An arginine in one helix of the target, an ABC transporter ATP-binding protein, lay against phenylalanine rings of the starting design, a 68-residue minibinder. The rest of the site combined further arginines, hydrophobic loop residues and glutamates. All structures were computed, and every statement about binding came from a prediction for the interface rather than a measurement.

Target sequence: MDAMSREPVFHTSGLTKIYDQGEVEVRALRGVDLDLYAGELVVMLGASGSGKSTLLNILGGLDVPTGGDVRYRNVDLSKANDRELTRYRRDHVGFVFQFYNLIPSLTARENVAAVTEIARSPMTPEEALDLVGLKDRMDHFPAQLSGGEQQRVAIARAVAKRPDVLLCDEPTGALDSTTGILVLAALEKANQETGTTTVIITHNASIAGMGDRVITLSDGNISGEQRNTRRQDPHSLSW

Starting binder: GLSEERGKRIFFLIVKYFPEEGKRVELFQDPEDSDIYVLNVYDSDGNVVYFEFHPKEHIPDNVRVLDR

Structure prediction before any mutation:
């Protein structure tokens, strides 16, 4: 079965988001049509103000659109209430944020263990940390870890519950390229080994080659899309 | 899994940390499962910037649960 006949895991149609501040309207999304497929690794490019974070938050159930439709499989996210969005995030979504949000008084192992208690069939904290190359750092506190190691703990924390979707907001935005490459390699490995549908939003065009697809946003619209015939190895990236 | 006592200790450290970083934290019972509690962390603009889910037995008795 080819890619054109598969059902998308995400479908958007005419997706809009408008922030109204009385006298000023900000049109963060202006009609986004997008399909994402199971297991894809998608790089979403855009400058500050392009709408990429707004789109990611709507896909992740952190916000709702103003208009249009967004669906995750059989779940209509465009009309979901807080209760439905909470369940969607609990059952299906992992997030990796630009800033790690690790709890400094907890070890790497404990930061991961805190989120696995609710999951139906989680990785152990040890398995998740091993996946991101931190087997020998599990009992270190964040202060004993580099920024790149801290972000890899955050990746382990996000994937340990075995989410269907992994959404990454500028995951290397606070890192130099040498350290950032290790973070990107961990994301690619997590995608390959767990099969999560993975979206990386970034302004850094240099990482576009690592994805299966590259989607470019500008001024609240999709301005371009390309498909890479083969993922570029993250270790070969430079910026 | 974590023991009840260790889970409560870890949870307490989490809800202490985020306000010390200037974030607002809300804790509320999951509307679809009374045995699960939702922790949302908001920035100054009101955006959710982090979230977690915790079993009821890890919520210390002295922590306030906000209405939604």
């Amino acid at each position: 079965m080819d890619a054109m006949s598969r059902e998308p895991v995400f479908h958007t149609s005419g997706l809009t988001k408008i922030y109204d501040q009385g006298e000023v309207e900000v049109r963060a999304l202006r009609g986004v049509d997008l399909d994402l497929y199971a297991g894809e690794l998608v790089v979403m490019l855009g400058a500050s103000g392009s709408g990429k974070s707004t789109l990611l938050n709507i896909l992740g159930g952190l916000d709702v659109p103003t208009g249009g439709d967004v669906r995750y499989r059989n779940v209509d996210l465009s009309k979901a209430n807080d209760r439905e969005l909470t369940r969607y995030r609990r059952d299906h979504v992992g997030f990796v944020f630009q800033f790690y949000n690790l709890i400094p008084s907890l070890t790497a192992r404990e930061n991961v263990a805190a989120v696995t208690e609710i999951a139906r069939s989680p990785m152990t904290p040890e398995e998740a940390l091993d996946l991101v190359g931190l087997k020998d750092r599990m009992d270190h506190f964040p202060a004993q870890l580099s920024g790149g190691e801290q972000q890899r703990v955050a990746i382990a924390r996000a994937v340990a519950k075995r989410p269907d979707v992994l959404l990454c907001d500028e995951p290397t935005g606070a890192l130099d390229s040498t350290t950032g490459i290790l973070v990107l390699a961990a994301l690619e490995k997590a995608n390959q080994e767990t099969g999560t549908t993975t979206v990386i939003i970034t302004h850094n065009a240099s990482i576009a080659g690592m994805g299966d697809r590259v989607i470019t946003l500008s001024d609240g619209n999709i301005s371009g899309e390309q498909r890479n015939t083969r993922r570029q190895d993250p270790h070969s990236l430079s910026w | 899994g974590l023991s009840e006592e260790r889970g409560k200790r870890i949870f307490f450290l989490i809800v202490k940390y985020f306000p010390e970083e200037g974030k607002r934290v809300e804790l509320f019972q999951d509307p679809e499962d009374s045995d699960i509690y939702v922790l949302n962390v908001y920035d100054s603009d009101g955006n959710v910037v982090y979230f977690e889910f915790h079993p009821k037995e890890h919520i210390p008795d002295n922590v306030r649960v906000l209405d939604r």

Each step applied mutations to the template, the best binder up to that point.

## Step 1: Glu32→Asp + Pro55→Glu

The binder's loop residue Glu32 formed a salt bridge with target Arg87, and Pro55, in the third strand, rested on target Glu117 and Ile118. In silico, Glu32→Asp + Pro55→Glu lowered affinity, and the template was kept. No reliable pose emerged. A new carboxylate near target Glu117 may have been repelled, but the mutations were not tested separately.

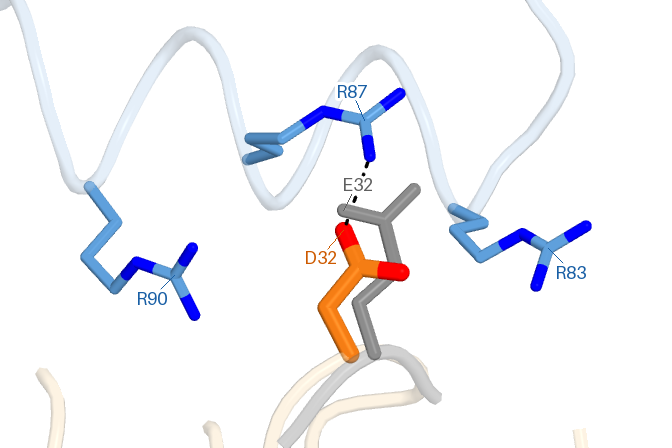
Glu32→Asp, with the old side chain gray, the new one orange, and target Arg83, Arg87 and Arg90 blue. Dashes in these pictures mark polar contacts in a single prediction; the description keeps to bonds found in a majority of the models.

## Step 2: Phe53→Pro

Phe53, in the binder's third strand, lay against target Thr86, Arg89, Arg90 and Ile118. Predicted binding under Phe53→Pro was severely impaired, and the mutation was dropped. The variant could not be placed with confidence. Proline lacks a backbone NH and restricts backbone geometry, so it probably distorted the strand.

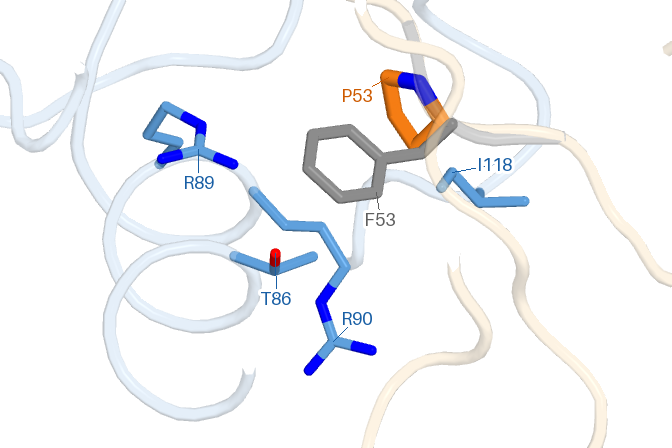
Phe53→Pro with target Thr86, Arg89, Arg90 and Ile118.

## Step 3: Leu2→Arg + Arg68→Asn

Near the binder's termini, Leu2 touched target Glu117 and made a backbone hydrogen bond to it, while Arg68 paired with target Asp82. Introducing Leu2→Arg + Arg68→Asn lowered computed binding, so the template stood. Without a dependable pose, disruption at either end remained a possible cause.

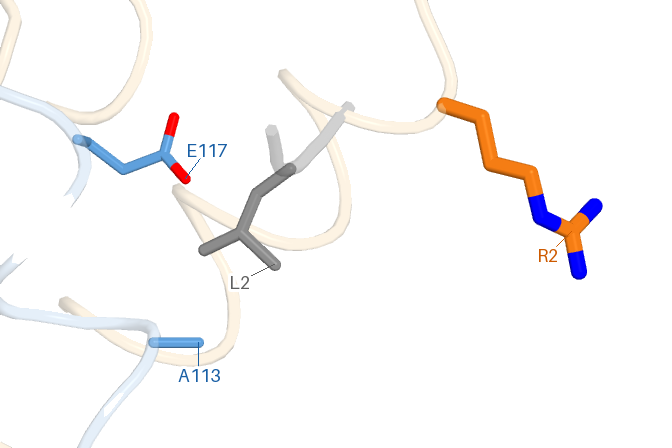
Leu2→Arg, overlaid on the template's pose, with target Ala113 and Glu117.

## Step 4: Phe18→Val + Phe51→Tyr

Phe18, in the binder's helix, contacted target Asn101 and Ile103, and third-strand Phe51 sat among target Leu62, Arg89 and Phe95. Phe18→Val + Phe51→Tyr was predicted to be highly detrimental and was discarded. No convincing complex was obtained. The smaller valine may have lost packing, or the tyrosine hydroxyl may have suited its largely nonpolar surroundings poorly.

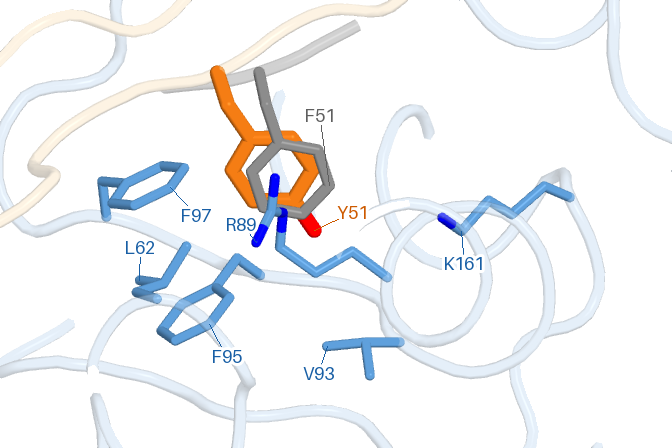
Phe51→Tyr with target residues including Leu62, Arg89, Phe95 and Phe97.

## Step 5: Phe28→Met + Tyr50→Arg

The binder's first-strand Phe28 only grazed target Thr86, whereas third-strand Tyr50 packed against target Phe97, Asn101 and Arg157, hydrogen bonding to the last. In the model, Phe28→Met + Tyr50→Arg rendered the binder far less sticky, and neither mutation was kept. The pose was uncertain, though repulsion between the new arginine and target Arg157 was a plausible contributor.

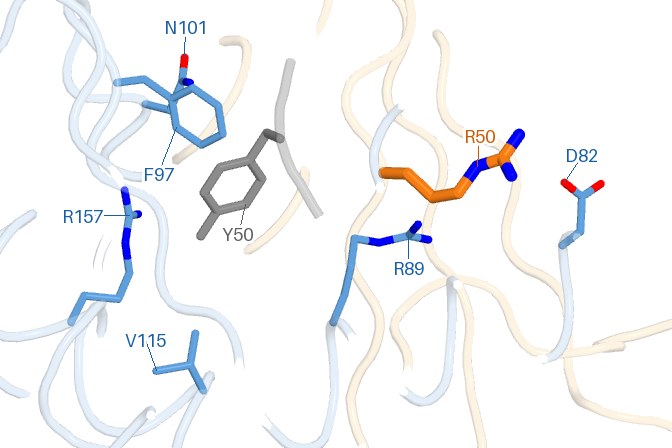
Tyr50→Arg, overlaid on the template's pose, with target residues including Phe97, Asn101 and Arg157.

## Step 6: Glu52→Ala

Glu52, in the binder's third strand, pressed against target Val115. Grafting Glu52→Ala onto the template greatly improved its predicted grip, and this variant became the template.

Ala52 scarcely reached target Val115. Binder Ile10 gained contact with target Ala114, and binder Val49 formed a backbone hydrogen bond to target Asn101. Binder Phe18 and Tyr50 lost their packing on that asparagine, and Tyr50 also left target Phe97. Holding a carboxylate against a nonpolar side chain strips it of water, so alanine probably removed that cost and let the strand settle differently.

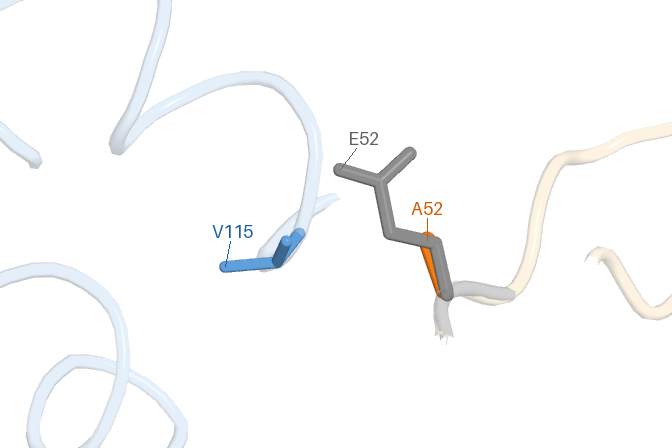
Glu52→Ala with target Val115.

## Step 7: Tyr17→Leu + Glu32→Phe

Tyr17, in the binder's helix, covered target Ile103 and Pro104, and binder Glu32 now formed salt bridges with target Arg83 and Arg87. In silico, Tyr17→Leu + Glu32→Phe sharply lowered affinity and was rejected.

Both new residues kept their packing partners, but the salt bridges disappeared. In the binder's helix, Ile10 lost target Glu110 and Ala114, and Leu13 lost target Ser105, while loop residue Pro31 gained a backbone hydrogen bond to target Arg83. A shifted helix may have contributed, although neither mutation could be singled out.

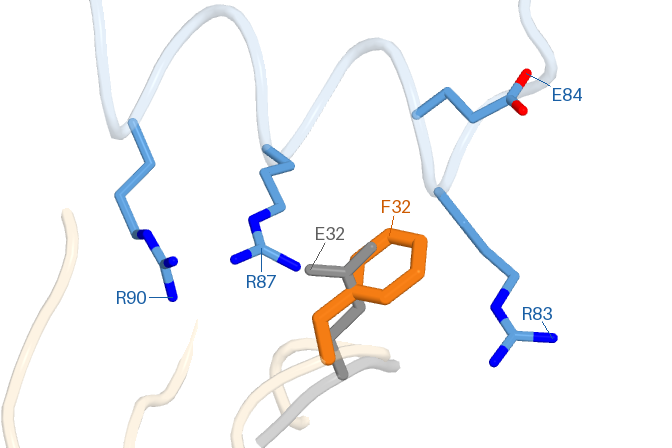
Glu32→Phe with target Arg83, Glu84, Arg87 and Arg90.

## Step 8: Leu2→Pro

Binder Leu2 lay on target Ala113 and Glu117, with its backbone hydrogen bonded to the glutamate. Modelled binding under Leu2→Pro was strongly impaired, and the template was retained. Pro2 made no lasting contact, and binder Arg6 lost its salt bridge to target Glu110. Lacking both leucine's reach and a backbone NH, proline probably released the N-terminal segment.

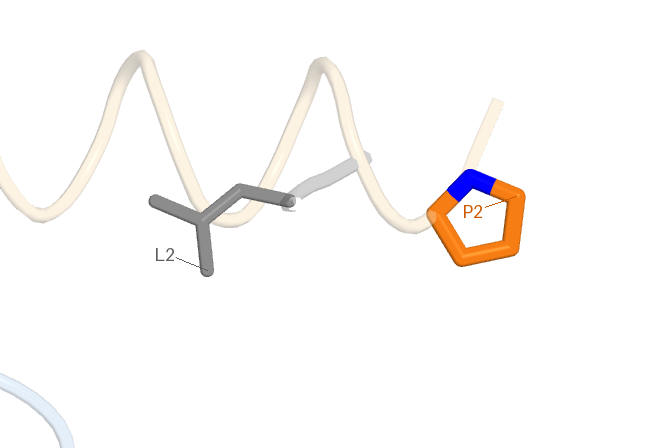
Leu2→Pro, with the old binder laid onto the new pose and no target residue near enough to draw.

## Step 9: Ile10→Arg

Ile10, in the binder's helix, touched target Leu106, Glu110 and Ala114. Introducing Ile10→Arg lowered predicted binding, so isoleucine stayed.

Arg10 kept those partners and added a salt bridge to target Glu117. Binder His58 also gained a hydrogen bond to that glutamate, and binder Phe18 regained target Asn101. However, binder Leu2 lost its packing and hydrogen bond, suggesting that the new interactions displaced more valuable ones.

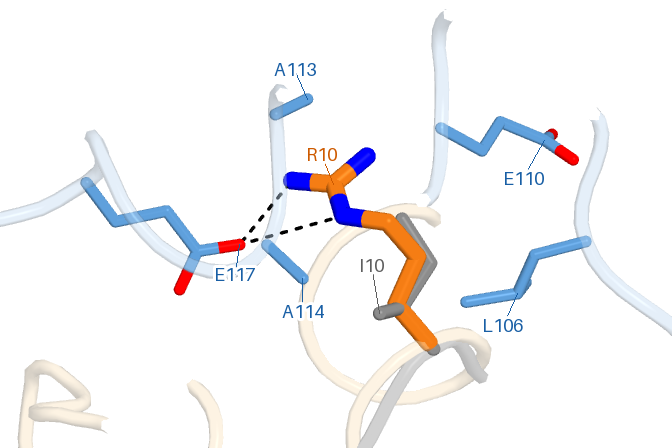
Ile10→Arg with target Leu106, Glu110, Ala113, Ala114 and Glu117.

## Step 10: Arg6→Glu + Val48→Met

The binder's helical Arg6 paired with target Glu110, and its loop residue Val48 touched target Leu62. Arg6→Glu + Val48→Met was predicted to be beneficial, and both mutations entered the template.

Glu6 had no stable partner, while Met48 reached target Arg89 as well as Leu62, which binder Phe51 no longer touched. The longer, flexible methionine may have outweighed the lost salt bridge, but its effect was not isolated.

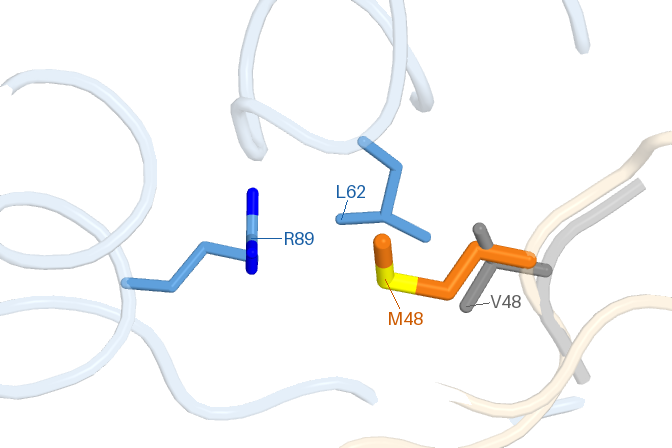
Val48→Met with target Leu62 and Arg89.

## Step 11: Phe11→Val + Pro19→Lys

Neither Phe11 nor Pro19, both in the binder's helix, contacted the target consistently. In the model, Phe11→Val + Pro19→Lys rendered the binder stickier, and both were carried forward. The new residues also stayed off the target, and binder Tyr50 lost a contact with target Ile103, so contacts did not explain the gain. Replacing a helical proline might have steadied the fold.

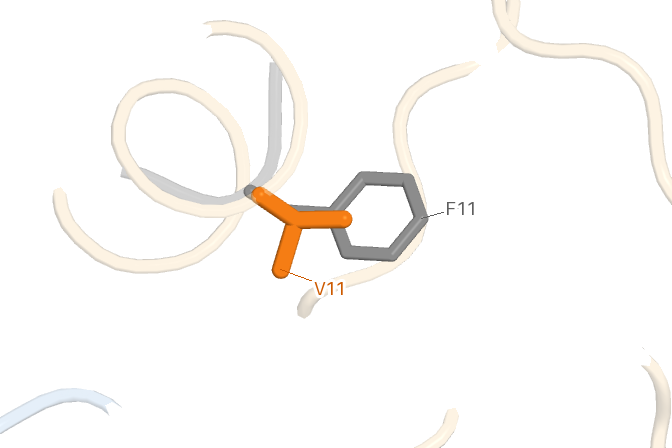
Phe11→Val, with no target residue close enough to be drawn.

## Step 12: Phe51→Asn

Binder Phe51 now nestled against target Arg89, Phe95 and Phe97. Grafting Phe51→Asn onto the template loosened its predicted grip, and the mutation was dropped. Asn51 only brushed target Arg89, which binder Phe53 also ceased to pack against. A small polar amide apparently could not replace a ring in this aromatic patch.

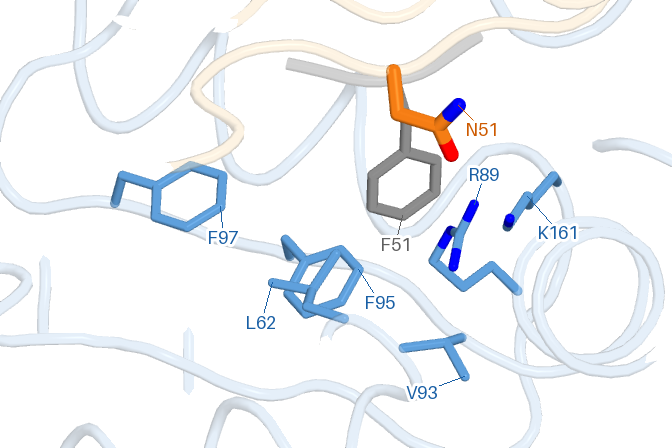
Phe51→Asn with target residues including Arg89, Phe95 and Phe97.

## Step 13: Asp30→Asn

Asp30, in a binder loop, formed a salt bridge with target Arg90. In silico, Asp30→Asn left affinity about the same, and the template was unchanged. Asn30 made only marginal contact with that arginine. The salt bridge therefore seemed to add little, as is common where water competes for both charges.

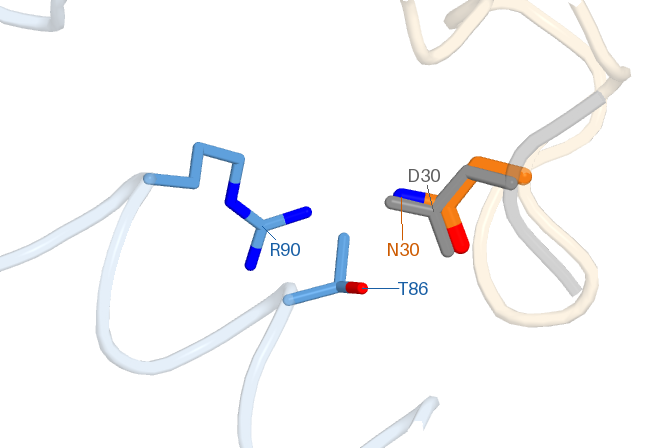
Asp30→Asn with target Thr86 and Arg90.

## Step 14: Phe51→Ser + Arg68→Tyr

Binder Phe51 contacted target Arg89, Phe95 and Phe97, whereas the binder's terminal Arg68 no longer had a steady partner. Computed binding under Phe51→Ser + Arg68→Tyr was impaired, and the pair was set aside. Ser51 hardly touched target Arg89, binder Phe53 lost that arginine, and Tyr68 found no partner. The resemblance to step 12 pointed to the missing ring at position 51.

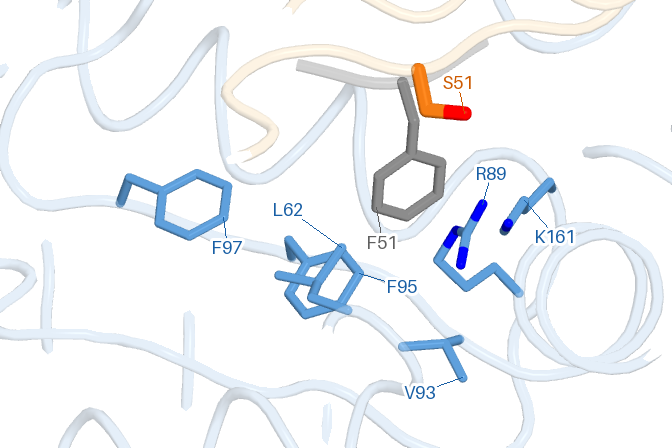
Phe51→Ser with target residues including Arg89, Phe95 and Phe97.

## Step 15: Val49→Arg + His58→Tyr

The binder's third-strand Val49 made a backbone hydrogen bond to target Asn101, and its loop residue His58 leaned on target Glu117. Introducing Val49→Arg + His58→Tyr lowered expected binding, so the template stood.

Arg49 preserved the backbone bond. Tyr58 packed against target Glu117 and hydrogen bonded to it, while binder Leu2 lost its own bond there. Competition for this glutamate may have recurred, though an effect of Arg49 could not be excluded.

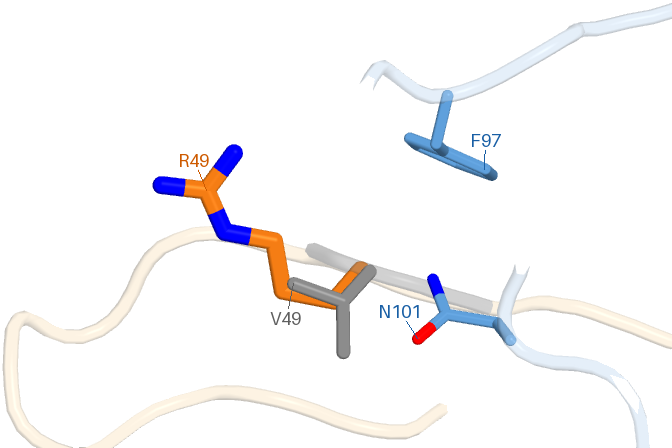
Val49→Arg with target Phe97 and Asn101.

## Step 16: Ile10→Trp + Tyr50→Leu

Binder Ile10 met target Leu106, Glu110 and Ala114, and binder Tyr50 lay against target Arg157. Ile10→Trp + Tyr50→Leu was predicted to be detrimental and was not adopted.

Trp10 added target Ala113, which binder Leu2 lost, and Leu50 only skimmed target Phe97 and Arg157. Binder Arg9 and Leu13 lost target Glu110 and Leu106, respectively, while binder Phe18 and Phe51 gained target Asn101 and Val93. Crowding by tryptophan, poorer packing by leucine, or both could have been responsible.

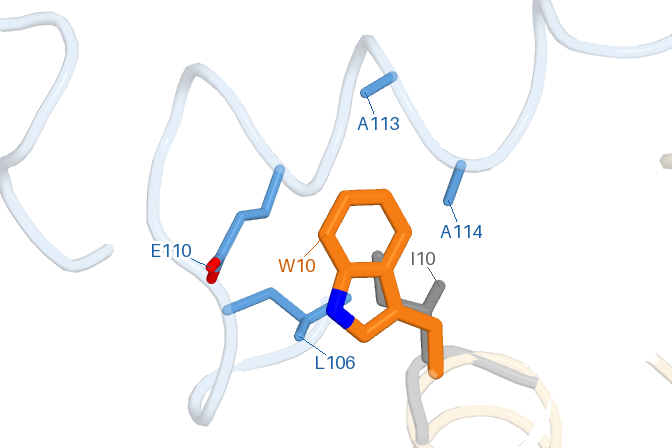
Ile10→Trp with target Leu106, Glu110, Ala113 and Ala114.

## Step 17: Arg9→Lys + Phe53→Gln

The binder's helical Arg9 formed a salt bridge with target Glu110, and its Phe53 spanned target Thr86, Arg89, Arg90 and Ile118. In the model, Arg9→Lys + Phe53→Gln rendered the binder about as sticky as before, and the template was kept. Lys9 made no persistent contact, while Gln53 still reached target Arg90 and Ile118. This tolerance suggested that proline had done more harm through its backbone than through loss of the ring.

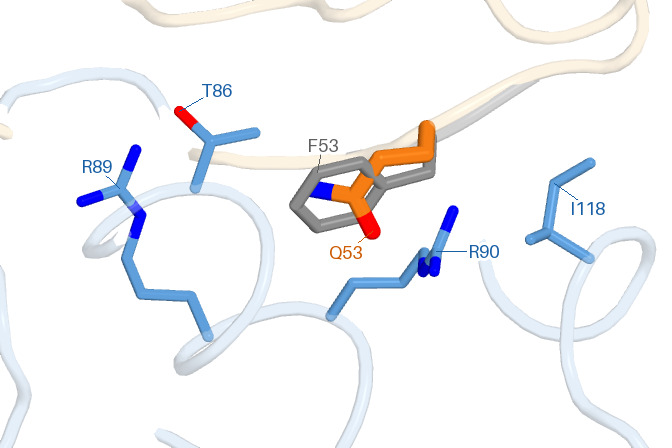
Phe53→Gln with target Thr86, Arg89, Arg90 and Ile118.

## Step 18: Leu13→Met + Glu32→Arg

The binder's helical Leu13 touched target Leu106, and its Glu32 lay against target Arg83 and Arg87, forming a salt bridge with the latter. Grafting Leu13→Met + Glu32→Arg onto the template left its predicted grip essentially unchanged, and neither was adopted. Met13 kept the leucine's contact, while Arg32 brought a like charge close to target Arg87. Charge at position 32 seemed to matter little, unless methionine masked a loss.

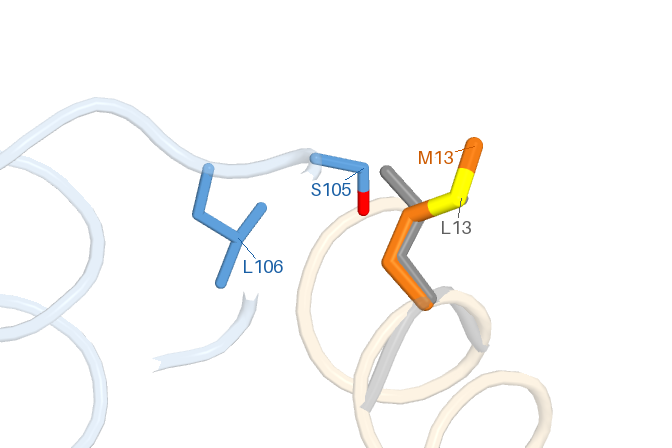
Leu13→Met with target Ser105 and Leu106.

## The best design and what the predictions favored

The best design carried Arg6→Glu + Phe11→Val + Pro19→Lys + Val48→Met + Glu52→Ala. Its predicted binding was far better than that of the start, and its interface was modelled with confidence.

Final binder: GLSEEEGKRIVFLIVKYFKEEGKRVELFQDPEDSDIYVLNVYDSDGNMVYFAFHPKEHIPDNVRVLDR

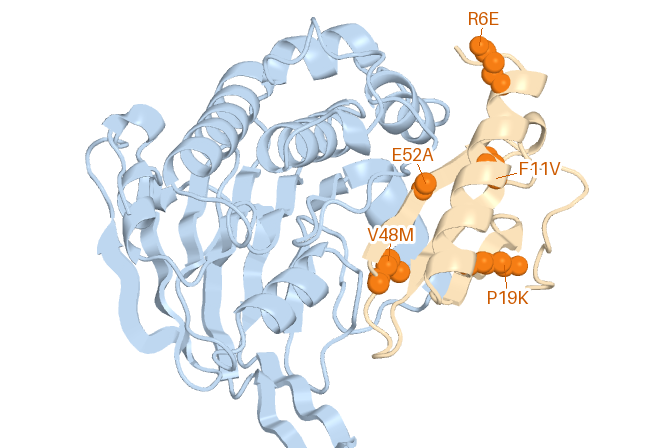
The final complex, with the target pale blue, the binder pale orange and side chains that differ from the start as orange spheres.

The predictions favored an undistorted third strand, with phenylalanine at binder position 51 against target Arg89, Phe95 and Phe97, and a small, uncharged alanine at 52 facing target Val115. Beside these, the best binder had Met48 on target Leu62 and Arg89, a backbone bond from Val49 to target Asn101, and Tyr50 on target Arg157, though these positions were varied only in paired mutations.

They also favored leucine at binder position 2, held against target Ala113 and Glu117, and a medium-sized hydrophobic residue at 10 over target Leu106 and Ala114. Binder Ile14, Tyr17 and Phe18 covered target Ile103, and both paired mutations that removed one of these rings fared much worse.

Salt bridges from binder positions 6, 9, 30 and 32 appeared dispensable, and position 53 tolerated glutamine. The features to avoid, by prediction, were proline at 2 or 53, small polar residues at 51, glutamate beside target Val115, and new contacts that displaced binder Leu2 from the target.